Let's begin with a tryptophan. It sits on a strand of our target, a bacterial DUF1801 domain-containing protein, amid tyrosines and a leucine, with charged loops nearby.

Here is the target: MSELKTKPTLMEPKTFIDGLSDEKKRNDADALLTIMSDITQQKPTMWGDSLIGFGQYKYQYASGRKGEWFRVGFSPRKQNITLYIMNGFSQYQHLLERLGKHKTGKSCLYINKLSDIDVDVLKQMIALSFQARFDSEI

And here is our starting binder, 88 residues long: SYYERKALLNELLRALKNGEISPEEFFEIMQYLLQIFDEIDEEASEDDDDEAYKRAEELLEIIDDIFSELFKKMGFSKFSKKSKKLNQ

Backbone model:
């Protein structure tokens, strides 16, 4: 097994965004930071090198050990902006049809820039994803 | 390398699907995948040619498959009753 660990870092998400070299990416990341902060009412936290996460999902393993993860988040990457919609997209097809230019994986939404999309539709998707509850959480 | 990373990711996906990975490792694996995601994206950007981007996309698709399998095994893919009523 190679090196397998990453943990939330202490870097402030705003500091990370301000360090992005591309002005347009920096502006879109700032807007997403504001959008997700407003919708979730949660303090943003860095996860790994580039993911800004909001909210917490907590669970307990059979051993008694506890884990935690974010509920929604985004990462301003070199080639795109990745949004993490962990409950998938089967319930969101009507919103995806109205969203604008995007790609989806199974749990990720990829956009090139915010100007490609209907931000009000995006806000609805973020709100629905943040409100989702999972059977396994404590 | 690309080929070594692809083999590792495919083996991780296979092991996860076959129940060979302890649930105790799931969050650590997710955190590792985020780090690898960042590394793949940066490396493709540095090479800046069509083949590098295509290879990166292939690796990132495998990573998305692994995330999806992890979320499914942890129960993240299910909606609450409140969530299911949002699409009226």
């Amino acid at each position: 097994m190679s090196e397998l660990k990453t943990k939330p870092t202490l870097m402030e998400p705003k500091t990370f965004i301000d360090g992005l070299s591309d002005e347009k990416k920096r502006n879109d990341a700032d807007a997403l930071l504001t959008i997700m902060s407003d919708i979730t009412q949660q303090k943003p936290t860095m996860w790994g090198d580039s993911l800004i996460g909001f909210g917490q999902y907590k669970y307990q393993y059979a051993s008694g050990r506890k884990g935690e993860w974010f509920r929604v988040g985004f990462s301003p990457r070199k080639q795109n902006i990745t949004l993490y919609i962990m409950n998938g997209f089967s319930q969101y097809q009507h919103l995806l049809e109205r969203l604008g230019k995007h790609k989806t994986g199974k749990s990720c939404l990829y956009i090139n820039k915010l100007s490609d999309i209907d931000v009000d539709v995006l806000k609805q998707m973020i709100a629905l994803s943040f409100q989702a509850r999972f059977d396994s959480e404590i | 390398s690309y080929y070594e990373r692809k083999a590792l990711l495919n083996e991780l996906l296979r092991a996860l699907k076959n129940g060979e990975i302890s649930p105790e490792e799931f969050f650590e694996i997710m955190q590792y995948l985020l780090q690898i995601f960042d590394e793949i994206d940066e490396e493709a950007s540095e090479d800046d040619d069509d083949e590098a981007y295509k290879r990166a996309e292939e690796l990132l698709e495998i990573i998305d498959d692994i995330f999806s399998e992890l979320f499914k095994k942890m129960g993240f893919s299910k909606f609450s009753k409140k969530s299911k009523k949002l699409n009226q």

That tryptophan is the target's Trp69, and the binder meets this face with its second and third helices and a trailing loop. Every structure and binding effect you will see comes from computation, with nothing measured. Edits are always in the binder, and each design is compared with the parent sequence, the best so far.

## Positions 25, 77 and 79

We start with Glu25Asp/Ser77Ile/Phe79Tyr. Glu25 has no lasting partner, while in the loop Ser77 grazes target Asn87 and Phe134, and Phe79 rests on target Ala132. What happens to predicted binding is that it goes up, and this becomes the parent sequence. The binder shifts, and only Ile77 holds a contact, against Asn87. Its added bulk may help, though the edits come together.

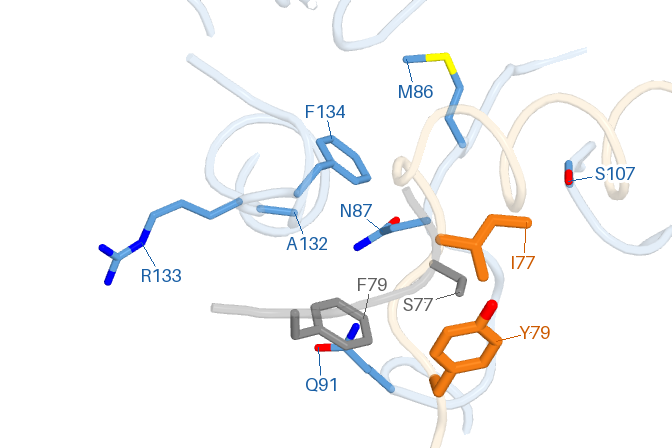
Ser77Ile/Phe79Tyr near target Asn87, Ala132 and Phe134, with old side chains gray, new ones orange and target residues blue. Throughout, dashed lines are the polar contacts of just the one model drawn; some don't hold up in repeat predictions, and the text doesn't count them.

## Positions 24, 38 and 76

Next is Glu24Ala/Asp38Glu/Phe76Tyr. Glu24 pairs with target Arg65, Asp38 hydrogen-bonds to target Ser50, and Phe76 nestles among target Tyr57, Trp69, Met86 and Phe134. Given these edits, the model would expect greatly diminished binding. No reliable complex emerges, so we can only suspect the lost salt bridge or a hydroxyl in greasy surroundings.

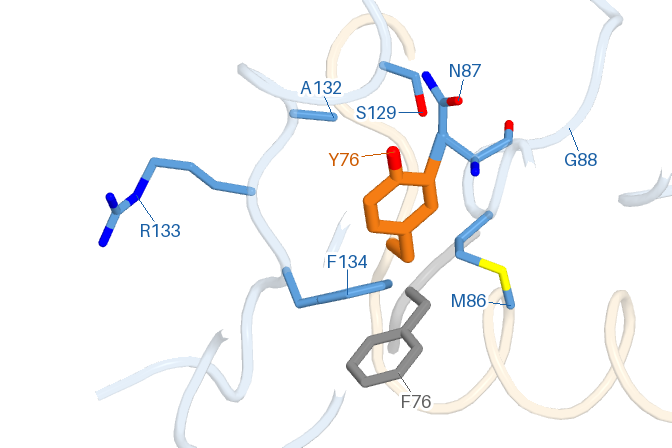
Phe76Tyr near target Met86, Asn87 and Phe134.

## Positions 24, 31 and 71

Now take Glu24Ile/Gln31Ser/Phe71Arg. Glu24 holds that salt bridge, Gln31 brushes target Thr6, and Phe71 covers target Trp69, Met86 and Ser107. The predicted effect is severely detrimental. The binder's placement is uncertain, but burying arginine's charge in a nonpolar patch is a plausible cost.

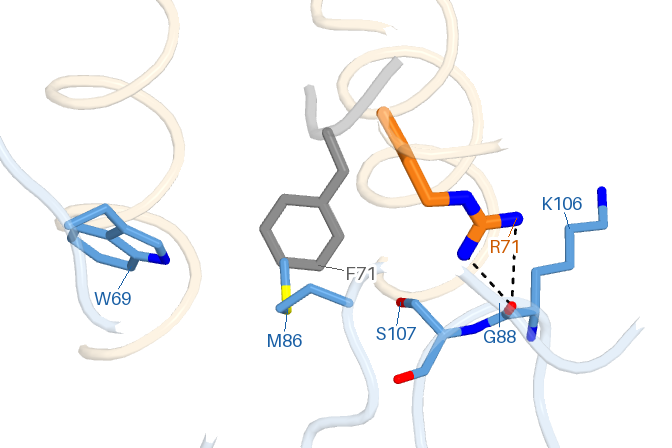
Phe71Arg near target Trp69, Met86 and Ser107.

## Positions 38 and 71

In Asp38Lys/Phe71Met, we replace the same ring, plus an aspartate lying close to the target's like-charged Asp49. The modelled interaction suffers badly, with no trustworthy arrangement. Lysine might suit Asp49, but target Arg77 is also nearby, and methionine lacks the ring's flat face. Either could matter.

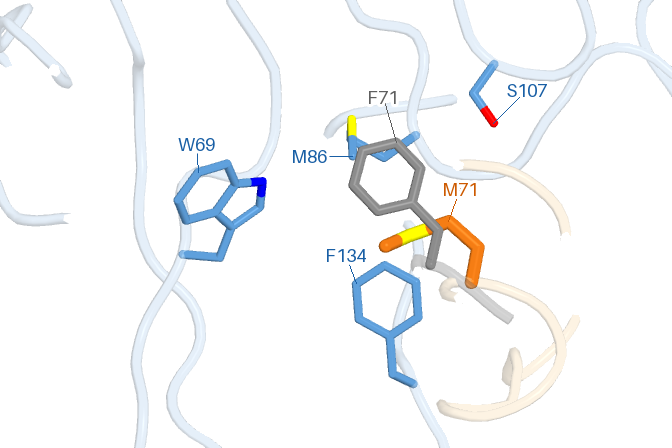
Phe71Met near target Trp69, Met86 and Phe134.

## Positions 44, 64 and 67

Consider Ala44Glu/Asp64Leu/Phe67Leu. Ala44 is free of the target, Asp64 hydrogen-bonds to the target backbone from Lys106 to Cys108, and Phe67 skims target Tyr84 and Ser107. If these edits are introduced, binding is predicted to weaken sharply. There is no dependable structure to inspect, but leucine's side chain cannot make those hydrogen bonds.

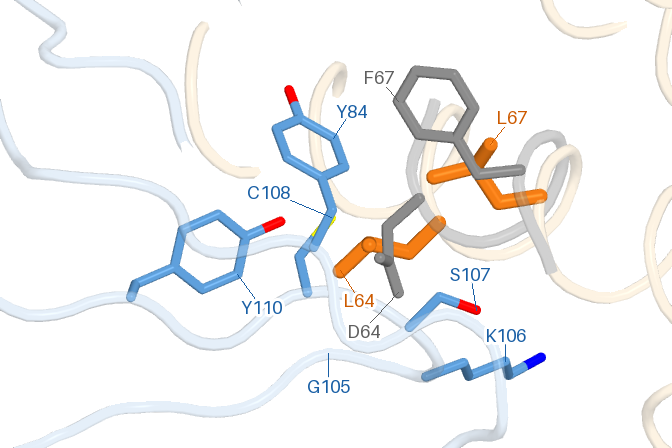
Asp64Leu/Phe67Leu, laid onto the earlier pose, near target Tyr84, Lys106, Ser107 and Cys108.

## Positions 41, 68 and 73

We turn to Asp41Glu/Ser68Tyr/Lys73Tyr. Asp41 bonds to the backbone of target Lys78 and Gln79, Ser68 touches target Lys106, and Lys73 has no steady partner. Predicted affinity turns out essentially unchanged, so the parent sequence stays. In a shifted pose, Glu41 merely grazes Ser50, Tyr68 reaches Lys106 and Ser107, and Tyr73 stays free. Gains and losses around target Tyr61 may cancel.

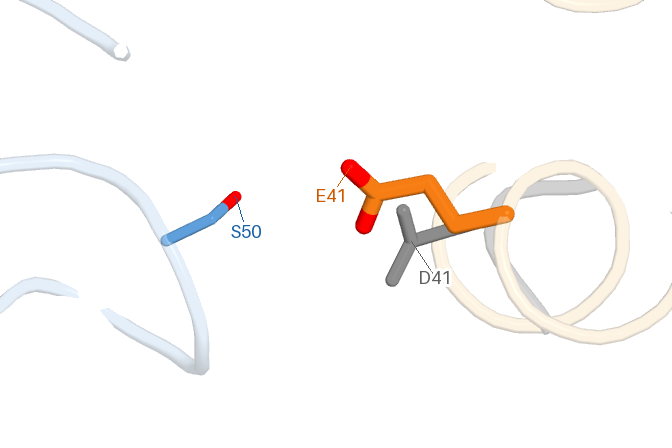
Asp41Glu near target Ser50, with the old binder laid onto the new pose.

## Positions 41, 71 and 78

Asp41Glu/Phe71Tyr/Lys78Tyr revisits that aspartate and the ring over target Trp69, adding a loop lysine that brushes target Asn87 and Ser90. Computed binding stays put, and we keep the parent sequence. The binder moves: Glu41 bonds to Ser50, Tyr78 leans on Tyr57, and Tyr71 retains Trp69 and Met86 while bonding to Tyr57 and the target's Arg71 backbone. Keeping an aromatic ring may be why this substitution is tolerated.

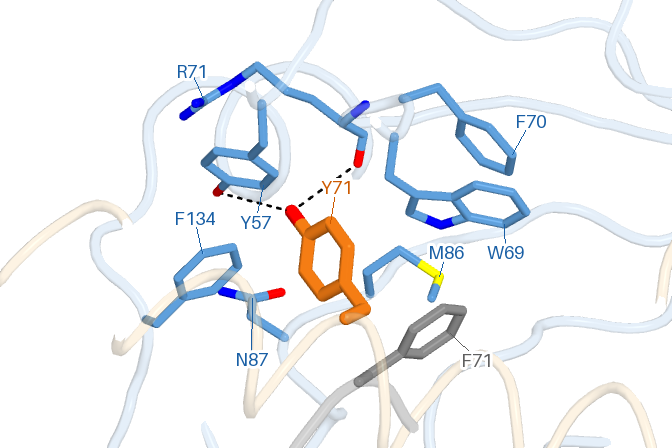
Phe71Tyr near target Tyr57, Trp69, Arg71 and Met86.

## Positions 27 and 41

Now Phe27Leu/Asp41Glu. Phe27, on the second helix, lies against target Trp69, and Asp41 grips the target's Lys78 loop. The model would expect improved binding, and this becomes the parent sequence. The binder resettles, with Leu27 touching both Trp47 and Trp69, Glu41 against Gln79, and binder Met30 gaining Leu51 and Tyr84. Asp41Glu brought no gain in its earlier combinations, so a better-fitting leucine is the likelier explanation, though it is not isolated.

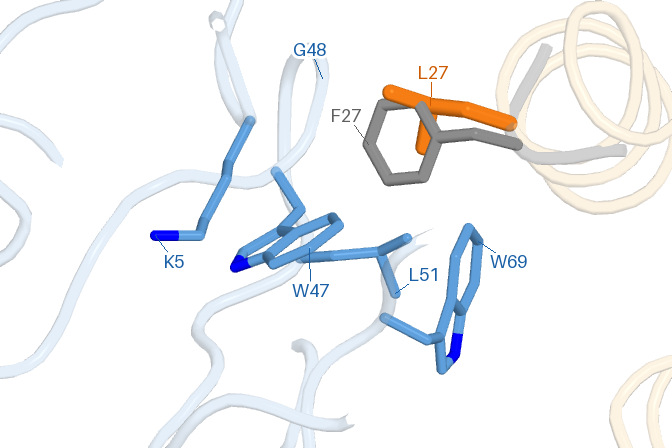
Phe27Leu near target Trp47, Leu51 and Trp69, with the old binder laid onto the new pose.

## Positions 27 and 71

With Leu27Arg/Phe71Glu, we change the leucine touching both target tryptophans and the ring now on target Met86 and Ser107. The computed effect is strongly detrimental. No convincing complex forms, plausibly because two charges must shed water to enter largely nonpolar sites.

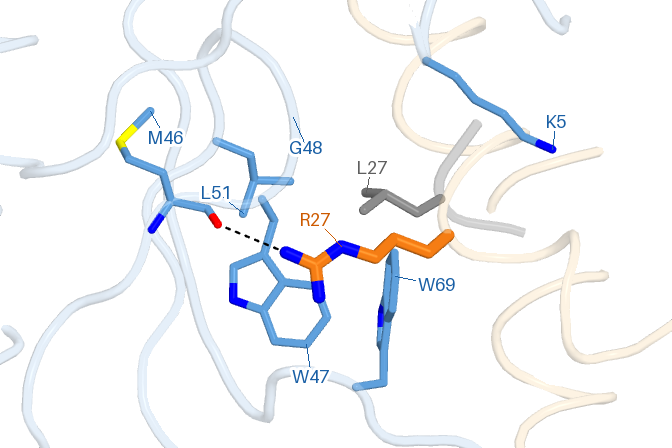
Leu27Arg near target Trp47, Leu51 and Trp69.

## Positions 24, 41 and 65

Next, Glu24Asp/Glu41Gln/Asp65Lys. Glu24 pairs with target Arg65, Glu41 touches target Gln79, and Asp65 pairs with target Lys106. The predicted interaction suffers greatly. The pose changes, taking Asp24 to Tyr61 and Gln41 to Ser50 and Arg77, while Lys65 finds no partner. Repulsion from Lys106 may contribute, as may binder Leu27 leaving Trp47 and Met30 leaving Leu51.

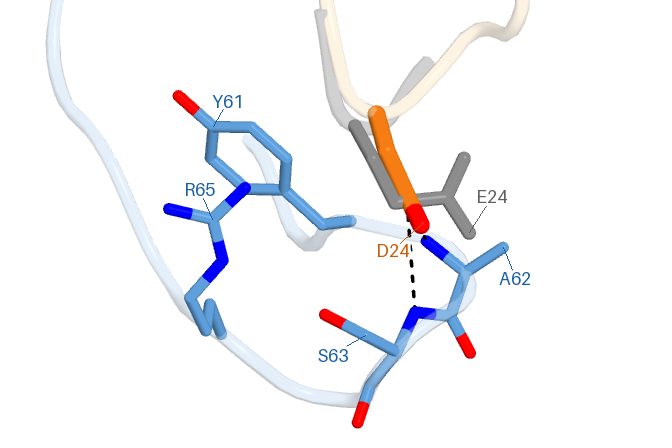
Glu24Asp near target Tyr61, Ala62 and Arg65, with the old binder laid onto the new pose.

## Positions 30, 65 and 77

Here is Met30Ile/Asp65Thr/Ile77Ser. Met30 spans target Leu51, Trp69 and Tyr84, Asp65 pairs with target Lys106, and Ile77 rests on target Met86 and Asn87. With these introduced, binding is expected to weaken. Ile30 keeps only Trp69, Thr65 hardly reaches Lys106, and Ser77 lets go. Each edit gives something up, so the cost may be shared.

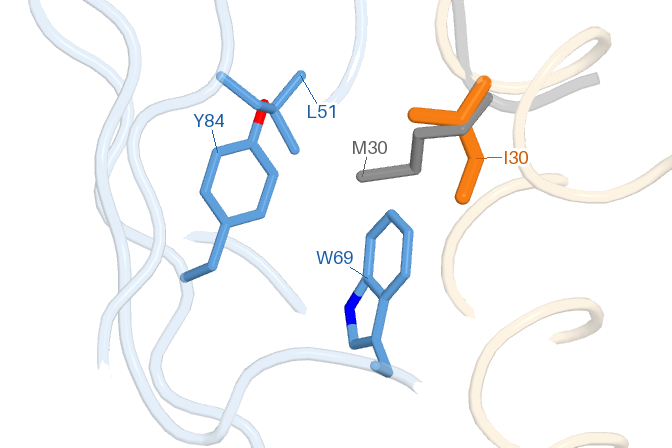
Met30Ile near target Leu51, Trp69 and Tyr84.

## Positions 30, 67 and 68

Met30Leu/Phe67Tyr/Ser68Gln changes that methionine again, along with residues touching target Cys108 and Lys106, respectively. Predicted affinity turns out much lower. The binder shifts, Tyr67 meets Tyr84, and Gln68 stays on Lys106. Leu30, like isoleucine, keeps only Trp69, suggesting that branched side chains lack methionine's reach.

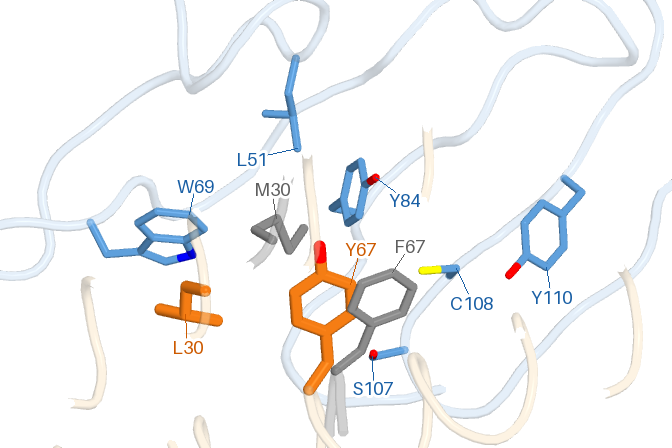
Met30Leu/Phe67Tyr near target Leu51, Trp69, Tyr84 and Cys108.

## Positions 21, 26 and 27

Now Ile21Met/Phe26Leu/Leu27Ile. The backbone of Ile21 and the ring of Phe26 both engage target Tyr61, and Leu27 contacts the target tryptophans. Modelled binding goes down steeply. Leu26 keeps Tyr61, but Met21 and Ile27 lose their partners. Isoleucine branches closer to the backbone than leucine, so shape may matter here as much as greasiness.

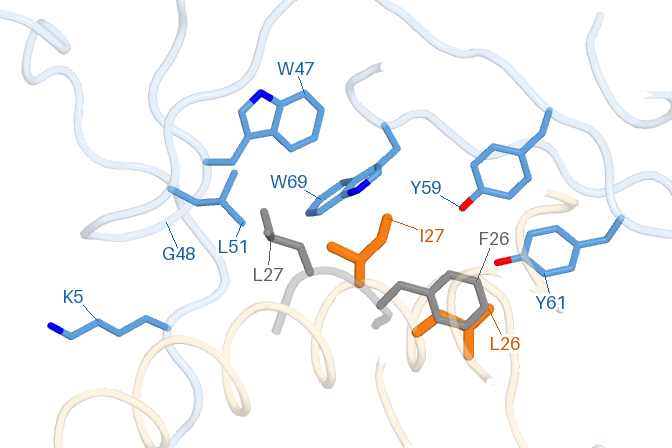
Phe26Leu/Leu27Ile near target Trp47, Tyr61 and Trp69.

## Positions 24, 34 and 75

Take Glu24Trp/Leu34Asp/Gly75Trp. Glu24 pairs with target Arg65, Leu34 lies against target Leu51 and Arg77, and Gly75 skims target Tyr57, Phe134 and Ser136. The model would expect far weaker binding, and it cannot place the binder with assurance. A charge against Leu51 or a bulky ring crowding the loop could be responsible.

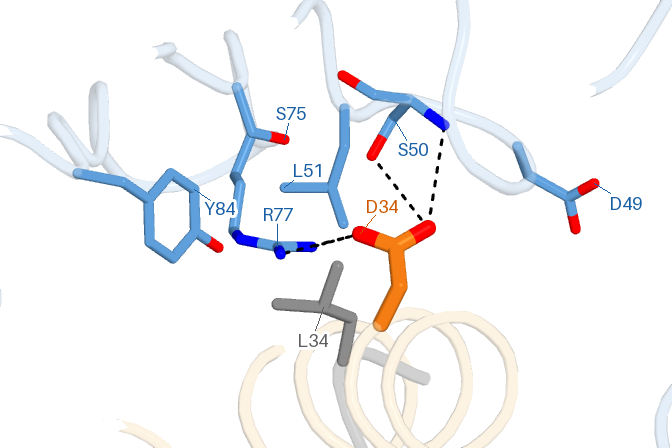
Leu34Asp near target Asp49, Leu51 and Arg77.

## Positions 24, 31 and 37

We come to Glu24Asp/Gln31Glu/Phe37Glu. Glu24 has its salt bridge, Gln31 bonds to the backbone of target Asp49, and Phe37 touches target Tyr110. The predicted effect is favorable, giving us a new parent sequence. Asp24 and Glu37 make only glancing contact, but Glu31 bonds to the backbone of Asp49 and Ser50, and to the Ser50 side chain. Backbone amides suit a carboxylate, which may outweigh Asp49's nearby charge, although no edit is tested alone.

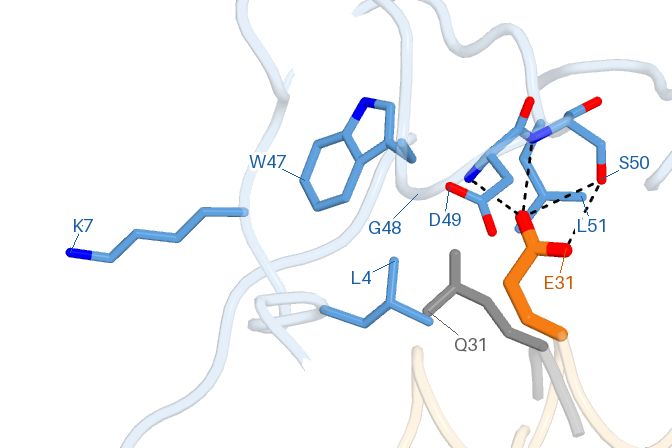
Gln31Glu near target Gly48, Asp49 and Ser50.

## Positions 41, 42 and 76

Now consider Glu41Gln/Glu42Tyr/Phe76Tyr. Glu41 touches target Gln79, Glu42 pairs with target Lys78, and Phe76 sits among target Tyr57, Trp69, Met86 and Phe134. The computed interaction suffers. Gln41 and Tyr76 keep their neighbors, and Tyr76 adds a bond to the target's Phe70 backbone. But Tyr42 forfeits the salt bridge, and binder Met30 slips off Leu51 and Tyr84, losses that may outweigh the gain.

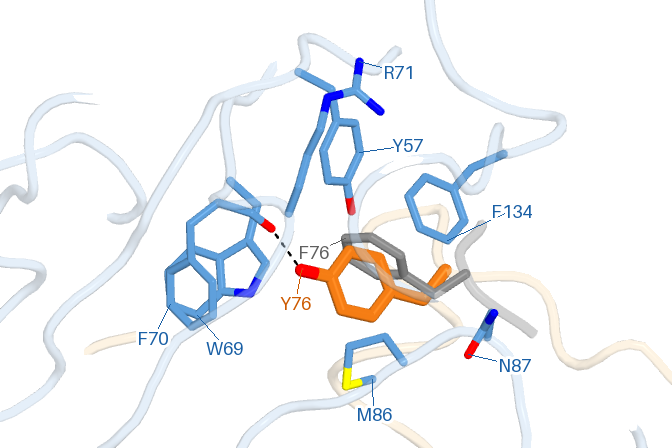
Phe76Tyr near target Tyr57, Trp69, Phe70 and Met86.

## What the target asks for

The best design carries Glu24Asp/Glu25Asp/Phe27Leu/Gln31Glu/Phe37Glu/Asp41Glu/Ser77Ile/Phe79Tyr. It is predicted to bind far better than the start, with a confidently modelled interface.

Here is its sequence: SYYERKALLNELLRALKNGEISPDDFLEIMEYLLQIEDEIEEEASEDDDDEAYKRAEELLEIIDDIFSELFKKMGFIKYSKKSKKLNQ

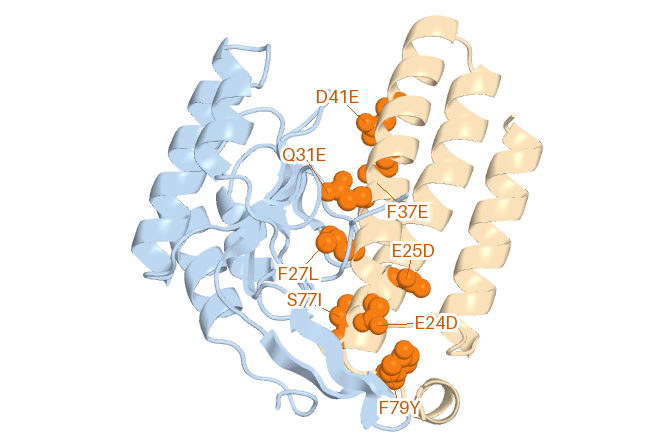
The final complex, with the target pale blue, the binder pale orange and side chains that differ from the start as orange spheres.

Remembering that edits always came in groups, the predictions favor a nonpolar center around target Trp69. On the binder, that means leucine at 27 reaching Trp47, methionine at 30 reaching Leu51 and Tyr84, leucine at 34, an aromatic ring at 71, phenylalanine at 76 and isoleucine at 77.

Around that center, they favor acids: binder Glu31 and Asp64 bonding to the target's loop backbones, and Asp38, Glu42 and Asp65 pairing with target Arg77, Lys78 and Lys106. The salt bridge from position 24 appears dispensable. They argue against putting charges in the nonpolar center, swapping Met30 for a branched side chain or Leu27 for isoleucine, and removing the acids that face the target's lysines.